# Edits to a nanobody against an IS110 family transposase

An arginine at the end of a strand is the most distinctive residue of this site on an IS110 family transposase. Small and nonpolar residues precede it along the strand, and a nearby helix adds more positive charge.

Target sequence: MEKNNITIGMDLGDQSHIVVVLDKTGEEIEMGSIRNTENSLRKFFSRYKSPTVAIEAGTHSPWISRLLNEIGCTVYVGNPRKLRIIWDSYEKSDKRDARILAMVCRVEPRLL

Starting nanobody (VHH): QVQLQESGGGLVQAGGSLRVSCAASGRTISDLNMAWFRQAPGKEREFLAAMFWDRGTFYGDSVRGRFTISRDYAKNSVDLQLDGLRPEDTAVYYCAAGDLDTPVTSAESVDYWGQGTQVTVSS

All structures and outcomes here are computed from models of the interface, and none is measured. Numbering is sequential along each chain and follows no antibody scheme.

At the start, the binder's CDR2 lies against target S16, I18 and M31 to S33, while CDR3 reaches target E30 and helix residues S40, F44 and R47. Both loops meet the target arginine, R35. Each design is made from the best one so far, called the baseline.

## W53->F/D99->E

Binder W53 in CDR2 rests against target R35, and D99 in CDR3 has no stable contact. With W53->F/D99->E, predicted binding improves, and both edits enter the baseline.

F53 contacts target S33 as well as R35, while E99 only grazes target K43. The binder's L100 backbone gains a hydrogen bond to K43, and its D101 settles against target S40. The smaller ring may fit the strand better, but neither edit is tested alone.

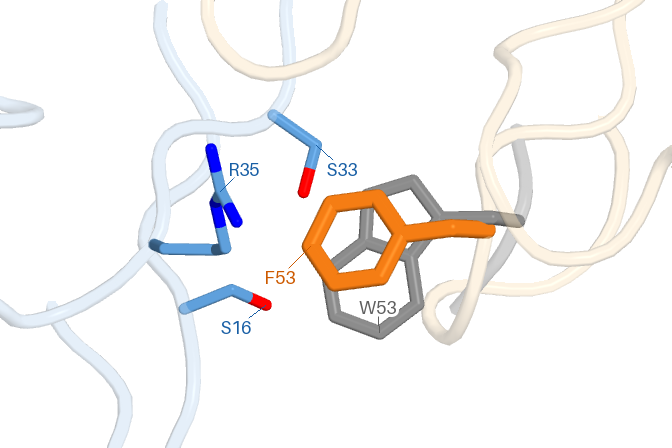
W53->F is shown with the old side chain in gray, the new one in orange, and target S16, S33 and R35 in blue. These views use one predicted model apiece and draw its polar contacts as dashes; the description keeps to bonds found in a majority of the models.

## R55->G/L100->I

Binder R55 in CDR2 hydrogen-bonds to target S16, contacts I18 and forms a salt bridge with D94. L100 in CDR3 meets target R35 and K43. Under R55->G/L100->I, predicted affinity goes down, and the baseline stands.

G55 makes no lasting contact. I100 stays against R35, but binder D101 loses its packing with target I34 and R35 and its bond to the R35 backbone. The cost could arise in either loop.

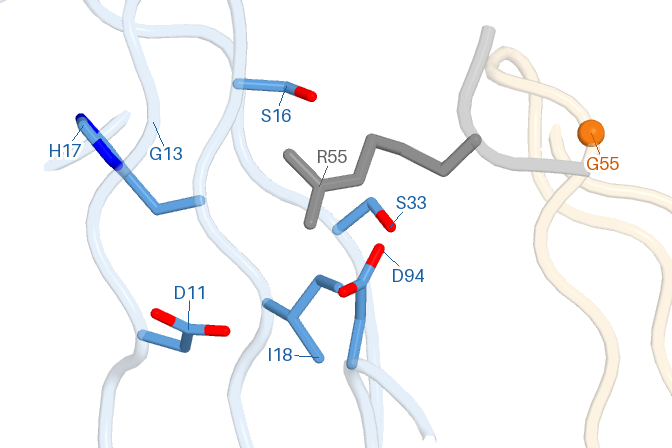
R55->G is shown with target S16, I18 and D94.

## R55->T/P103->T

Binder R55 engages target S16, I18 and D94, and P103 in CDR3 sits against target E30, F44 and R47. The variant's affinity is estimated to be lower than that of the baseline.

Its pose is too uncertain to assign contacts. Threonine lacks both the reach of arginine and the backbone constraint of proline, and either difference could matter.

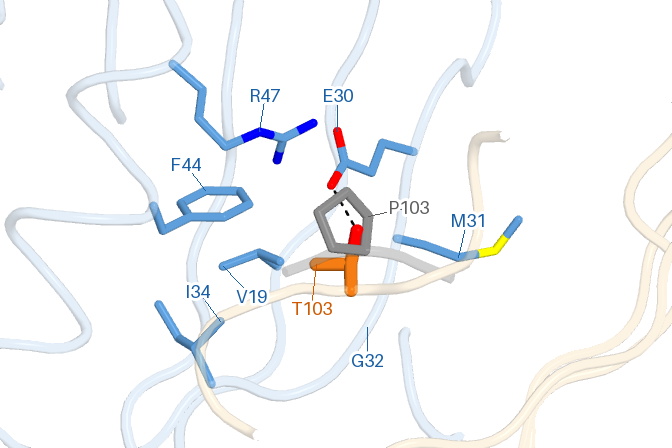
P103->T is shown with target E30, F44 and R47.

## F58->L/D101->R/S109->G

Binder F58 in CDR2 contacts target I18, M31 and K95. In CDR3, D101 forms a salt bridge with target R35 and hydrogen-bonds to its backbone and to S40, while S109 brushes target M1, E30 and R47. Together the edits severely compromise predicted affinity.

No reliable pose emerges. An arginine at 101 would plausibly be repelled by target R35 and K43, although the other edits may contribute.

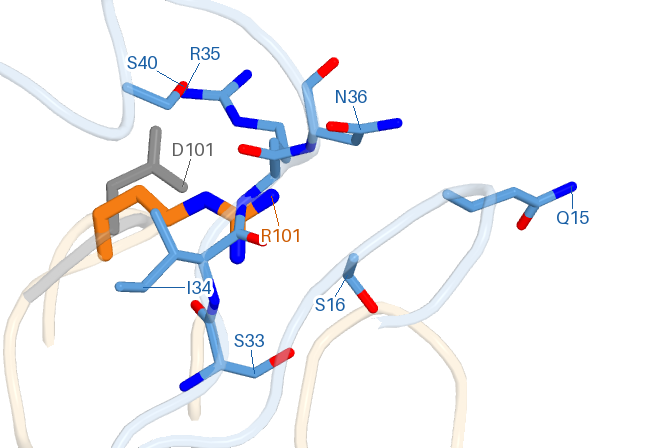
D101->R is laid onto the baseline pose beside target I34, R35 and S40.

## F52->Q

Binder F52 in CDR2 covers target M31, G32 and S33. For predicted binding, F52->Q is strongly detrimental.

The variant cannot be placed with confidence. Target G32 has no side chain and probably offers a flat patch of strand, which a flexible, polar amide would cover less well than a ring does.

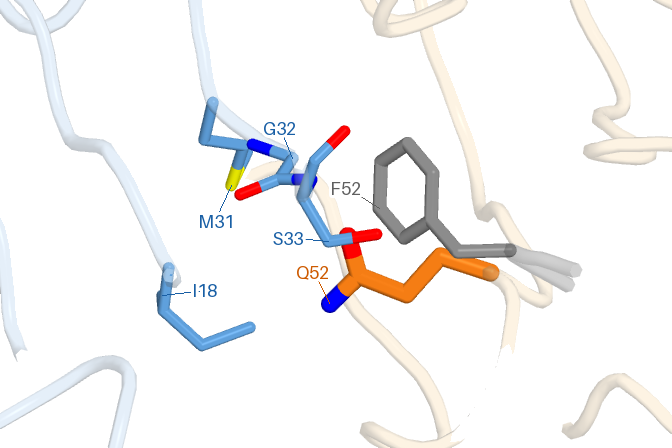
F52->Q is shown with target M31, G32 and S33.

## D101->Q/P103->F/E108->M

In CDR3, D101 engages target I34, R35 and S40, P103 contacts target E30, F44 and R47, and E108 skims target M1. With these edits, modelled binding suffers greatly.

The new contacts are unresolved. Removing the acid beside R35 and crowding the proline's space with a phenyl ring are both possible causes.

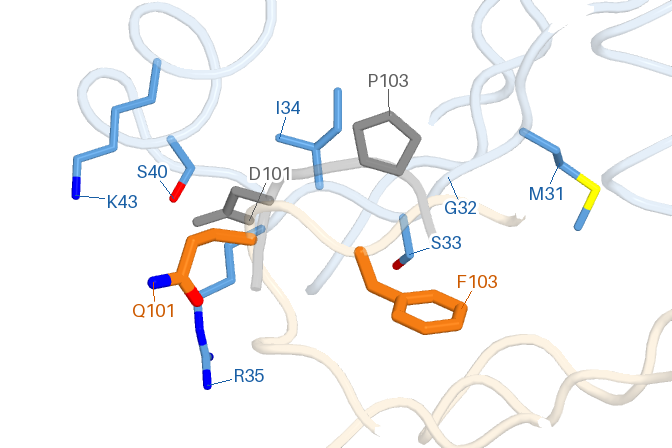
D101->Q/P103->F is shown with target I34, R35, S40 and K43.

## F52->A/S106->R

Binder F52 lies over target M31 to S33, and S106 in CDR3 hydrogen-bonds to target E30. Under F52->A/S106->R, predicted affinity falls sharply.

No dependable arrangement is found. Alanine may leave the strand uncovered, and arginine, despite a charge that complements E30, may be too long for the serine's place.

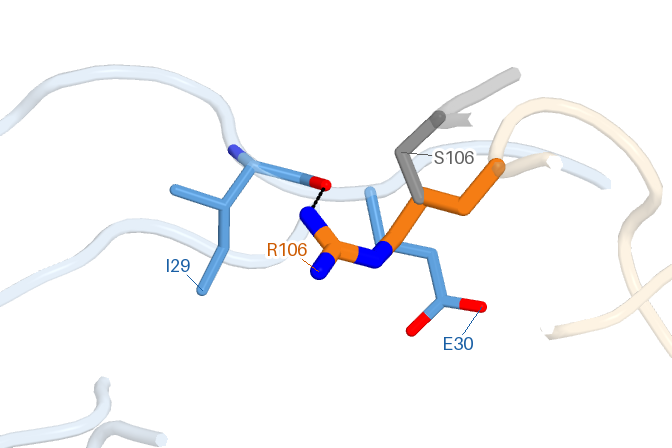
S106->R is shown with target I29 and E30.

## F52->T/D101->K

Binder F52 contacts the strand around target G32, and binder D101 pairs with target R35 and S40. This variant's affinity is estimated to be far below that of the baseline.

The pose is again uncertain. The edits remove a ring from the strand and put a positive charge beside target R35 and K43, and their effects cannot be separated.

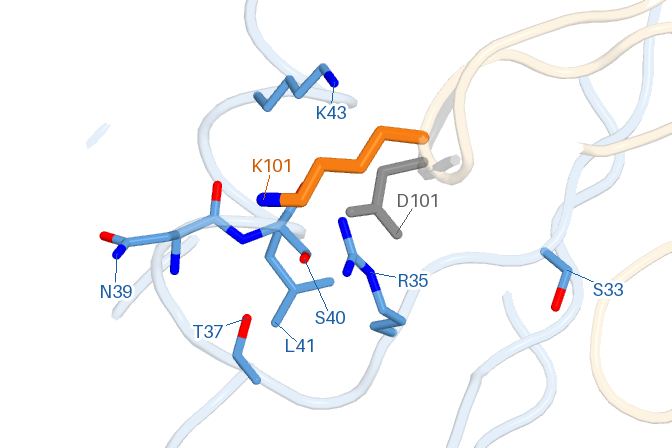
D101->K is laid onto the baseline pose near target R35, S40 and K43.

## F52->H

Histidine replaces the binder's phenyl ring over target M31, G32 and S33. The edit compromises predicted affinity, though less than F52->Q does.

No trustworthy contacts are available. Histidine's flat ring may preserve part of the fit, while its polarity may suit the patch poorly.

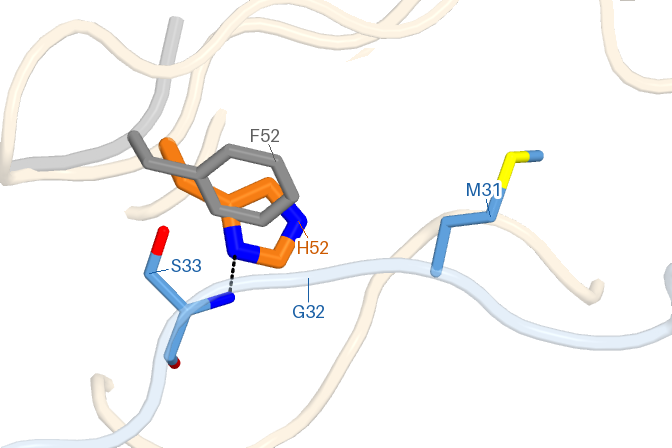
F52->H is shown beside target M31, G32 and S33.

## F53->W/R55->G

Binder F53, which contacts target S33 and R35, reverts to tryptophan, and R55 gives up the side chain that reaches target S16, I18 and D94. For predicted binding, the pair is highly detrimental, so W53->F/D99->E remains the baseline.

The complex has no well-defined pose. The drop exceeds that of R55->G/L100->I, which hints that phenylalanine is preferred at 53, although the designs also differ at 100.

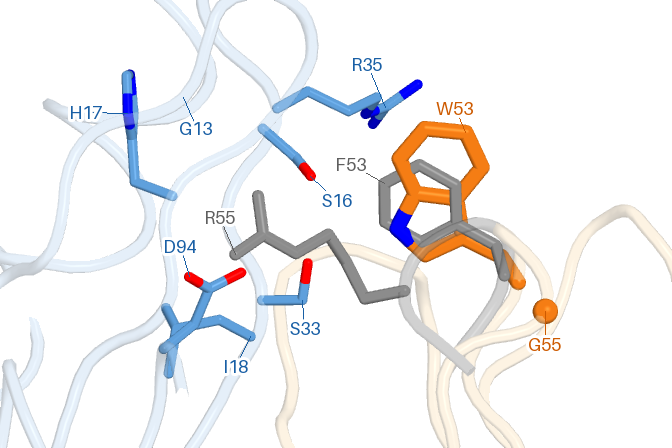
F53->W/R55->G is laid onto the baseline pose with target S16, I18, R35 and D94.

## G56->N

Binder G56 in CDR2 has no stable contact with the target. With G56->N, predicted binding improves, and the edit is carried forward.

N56 rests on target I18 and hydrogen-bonds to S33. Binder F53 extends its contacts to target S16 and I34, and F58 reaches target G32, while R55 releases target S16 and I18. The short amide appears to fill unused space and reseat CDR2, outweighing the contacts that R55 loses.

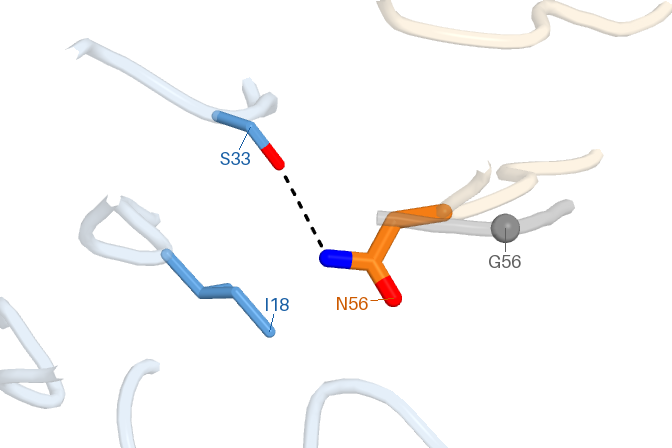
G56->N is shown with target I18 and S33.

## S109->N

In the new baseline, binder S109 hydrogen-bonds to target E30 and R47. Under S109->N, predicted affinity holds steady, and the edit is not adopted.

N109 bonds to the same partners, while binder S106 loses its bond to E30. Serine and asparagine can each donate and accept hydrogen bonds, which probably lets either serve here.

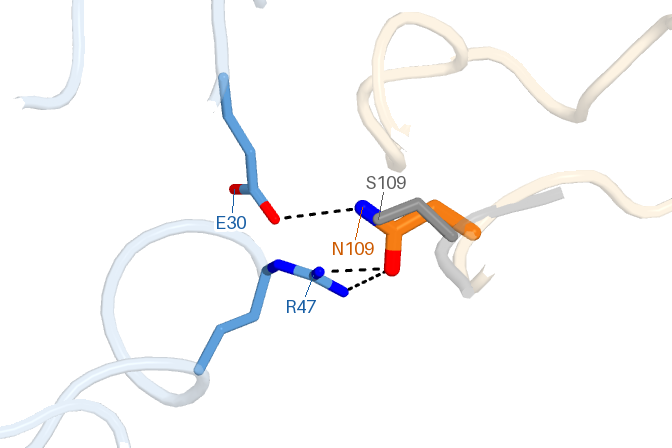
S109->N is shown with target E30 and R47.

## E108->S

Binder E108 makes only glancing contact with target M1. The variant's affinity is estimated to be close to that of the baseline, which is retained.

S108 has no persistent partner, suggesting that this CDR3 position contributes little to the interface.

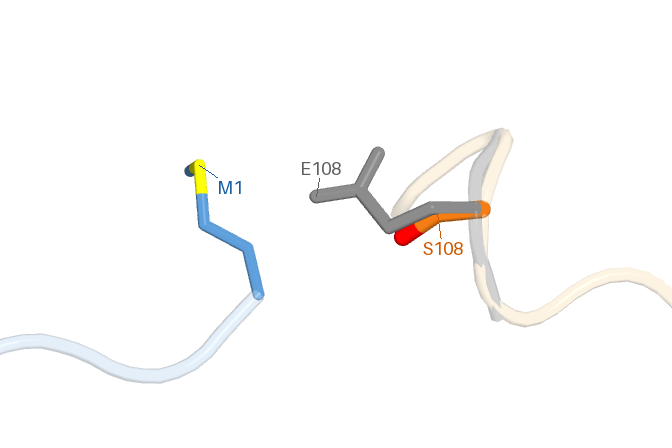
E108->S is shown with target M1.

## F52->N

Binder F52 now lies against target G32 and S33. The F52->N edit greatly compromises predicted affinity.

N52 scarcely reaches either residue. Binder N56 loses its bond to S33, and F53 loses target I34. In CDR3, D101 trades target K43 for closer contact with R35, and P103 gains target E30. A short polar side chain seems to leave the strand poorly covered, and the CDR3 gains do not compensate.

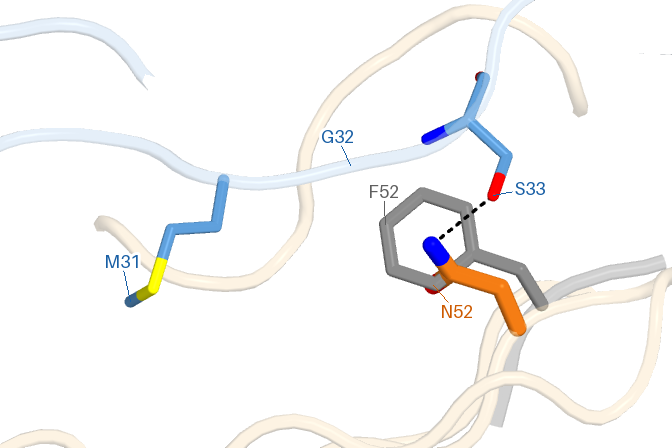
F52->N is shown with target M31, G32 and S33.

## F52->N/F58->Q

Binder F52 contacts target G32 and S33, and F58 contacts target I18, M31, G32 and K95. For computed binding, replacing both rings with amides is strongly detrimental.

No pose can be assigned reliably. F52->N is already very costly alone, so the effect of Q58 is unknown.

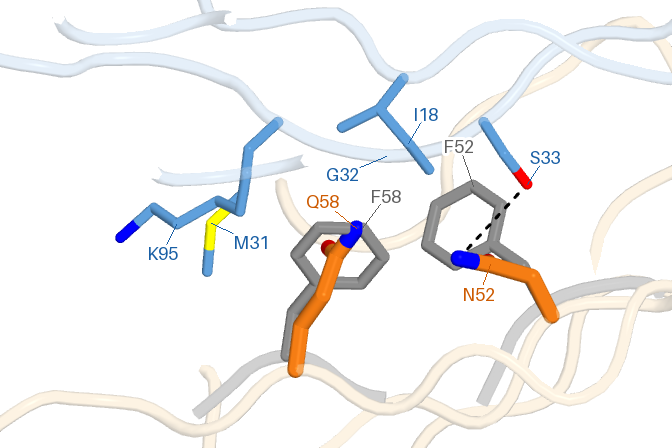
F52->N/F58->Q is shown with target I18, M31, G32, S33 and K95.

## F53->K/N56->D/T57->H

In CDR2, F53 spans target S16 and S33 to R35, N56 engages target I18 and S33, and T57 has no stable partner. With these edits, predicted binding suffers badly.

The geometry is undetermined. Lysine would bring a like charge toward R35, and aspartate would put a charge against nonpolar I18, but no edit is isolated.

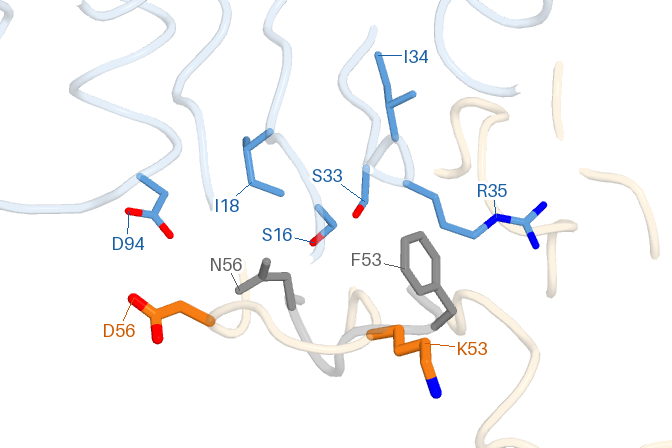
F53->K/N56->D is shown with target S16, I18, S33 and R35.

## F58->Y/T102->R

Binder F58 rests on target I18, M31, G32 and K95, and T102 in CDR3 lightly touches target R47. Under F58->Y/T102->R, predicted affinity drops steeply, and the baseline is unchanged.

Y58 hydrogen-bonds to target E28 and keeps M31 and K95, but leaves I18 and G32. R102 sits near the like charge of target R47, and binder D101 loses its salt bridge to R35 and its bond to S40. Displacement of the ring, disturbance of CDR3 or both may be responsible.

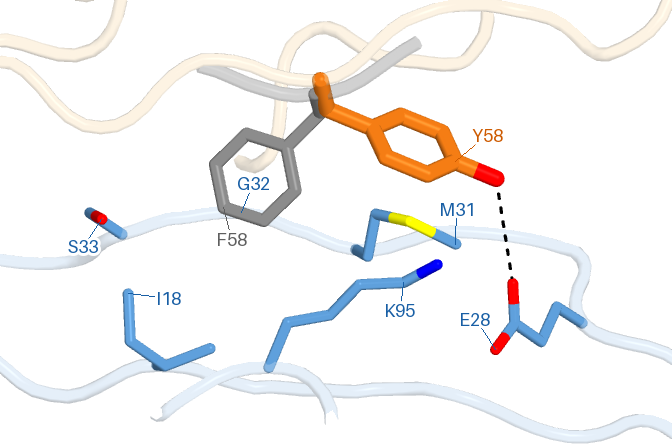
F58->Y is shown with target I18, E28, M31 and K95.

## F52->G/F58->Y/T102->R

Binder F52 covers target G32 and S33, F58 lies alongside on target I18, M31, G32 and K95, and T102 grazes target R47. This variant's affinity is estimated to be higher than that of the baseline, and all three edits are kept.

G52 hardly contacts S33, but Y58 now lies on target M31, G32 and K95 and hydrogen-bonds to S33. Binder N33 in CDR1 bonds to the backbone of target S33, L100 pairs backbone to backbone with target R35, and P103 gains target E30. Binder N56 loses its bond to S33.

R102 still sits near R47, and D101 again loses its salt bridge and its bond to S40, so those changes alone cannot explain the preceding drop. The two designs differ only by F52->G. Removing the ring probably lets Y58 take over the patch of strand and allows the binder to approach the target backbone.

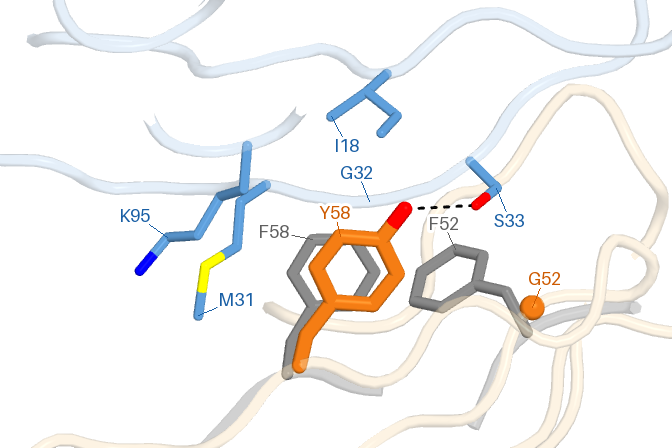
F52->G/F58->Y is shown with target M31, G32, S33 and K95.

## W53->F/D99->E/G56->N/F52->G/F58->Y/T102->R

The best design overall carries these six edits. It is predicted to bind far better than the starting nanobody, with moderate confidence in the modelled interface.

Final sequence: QVQLQESGGGLVQAGGSLRVSCAASGRTISDLNMAWFRQAPGKEREFLAAMGFDRNTYYGDSVRGRFTISRDYAKNSVDLQLDGLRPEDTAVYYCAAGELDRPVTSAESVDYWGQGTQVTVSS

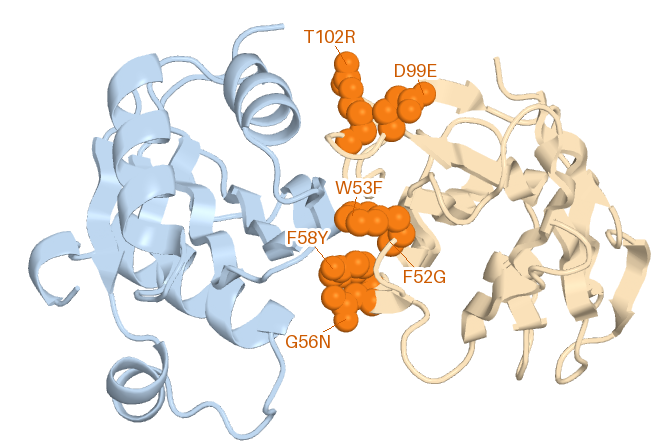
The final complex is shown with the target in pale blue, the binder in pale orange, and side chains that differ from the start as orange spheres.

## What the target wants from a binder

The predictions favor an aromatic ring over the target strand from M31 to S33, with hydrogen bonds to S33. Binder F52 provides the cover alongside F58, or Y58 provides it when 52 is glycine. The two positions are best chosen together: Q, H and N at 52 each lower predicted affinity, and G52 is seen only with Y58 and R102. Nearby, the favored CDR2 has phenylalanine at 53 against target S33 to R35, aspartate at 54 bonding to target S16 and S33, and asparagine in place of glycine at 56.

In CDR3, the best model keeps L100 against target R35 and the compact P103 against target I34 and F44. Small hydroxyl residues complete the interface, with T105 bonding to the backbone of target M31, and S106 and S109 to target E30. These preferences rest mainly on contacts. Serine at 108 and asparagine at 109 are each tolerated.

The predictions disfavor every design that replaces binder R55, D101 or P103, although each carries other edits too. An acid at 101 is the safer choice beside target R35 and K43, even though the best design does without its salt bridge. The clearest thing to avoid is removing the ring over target G32 without another to take its place.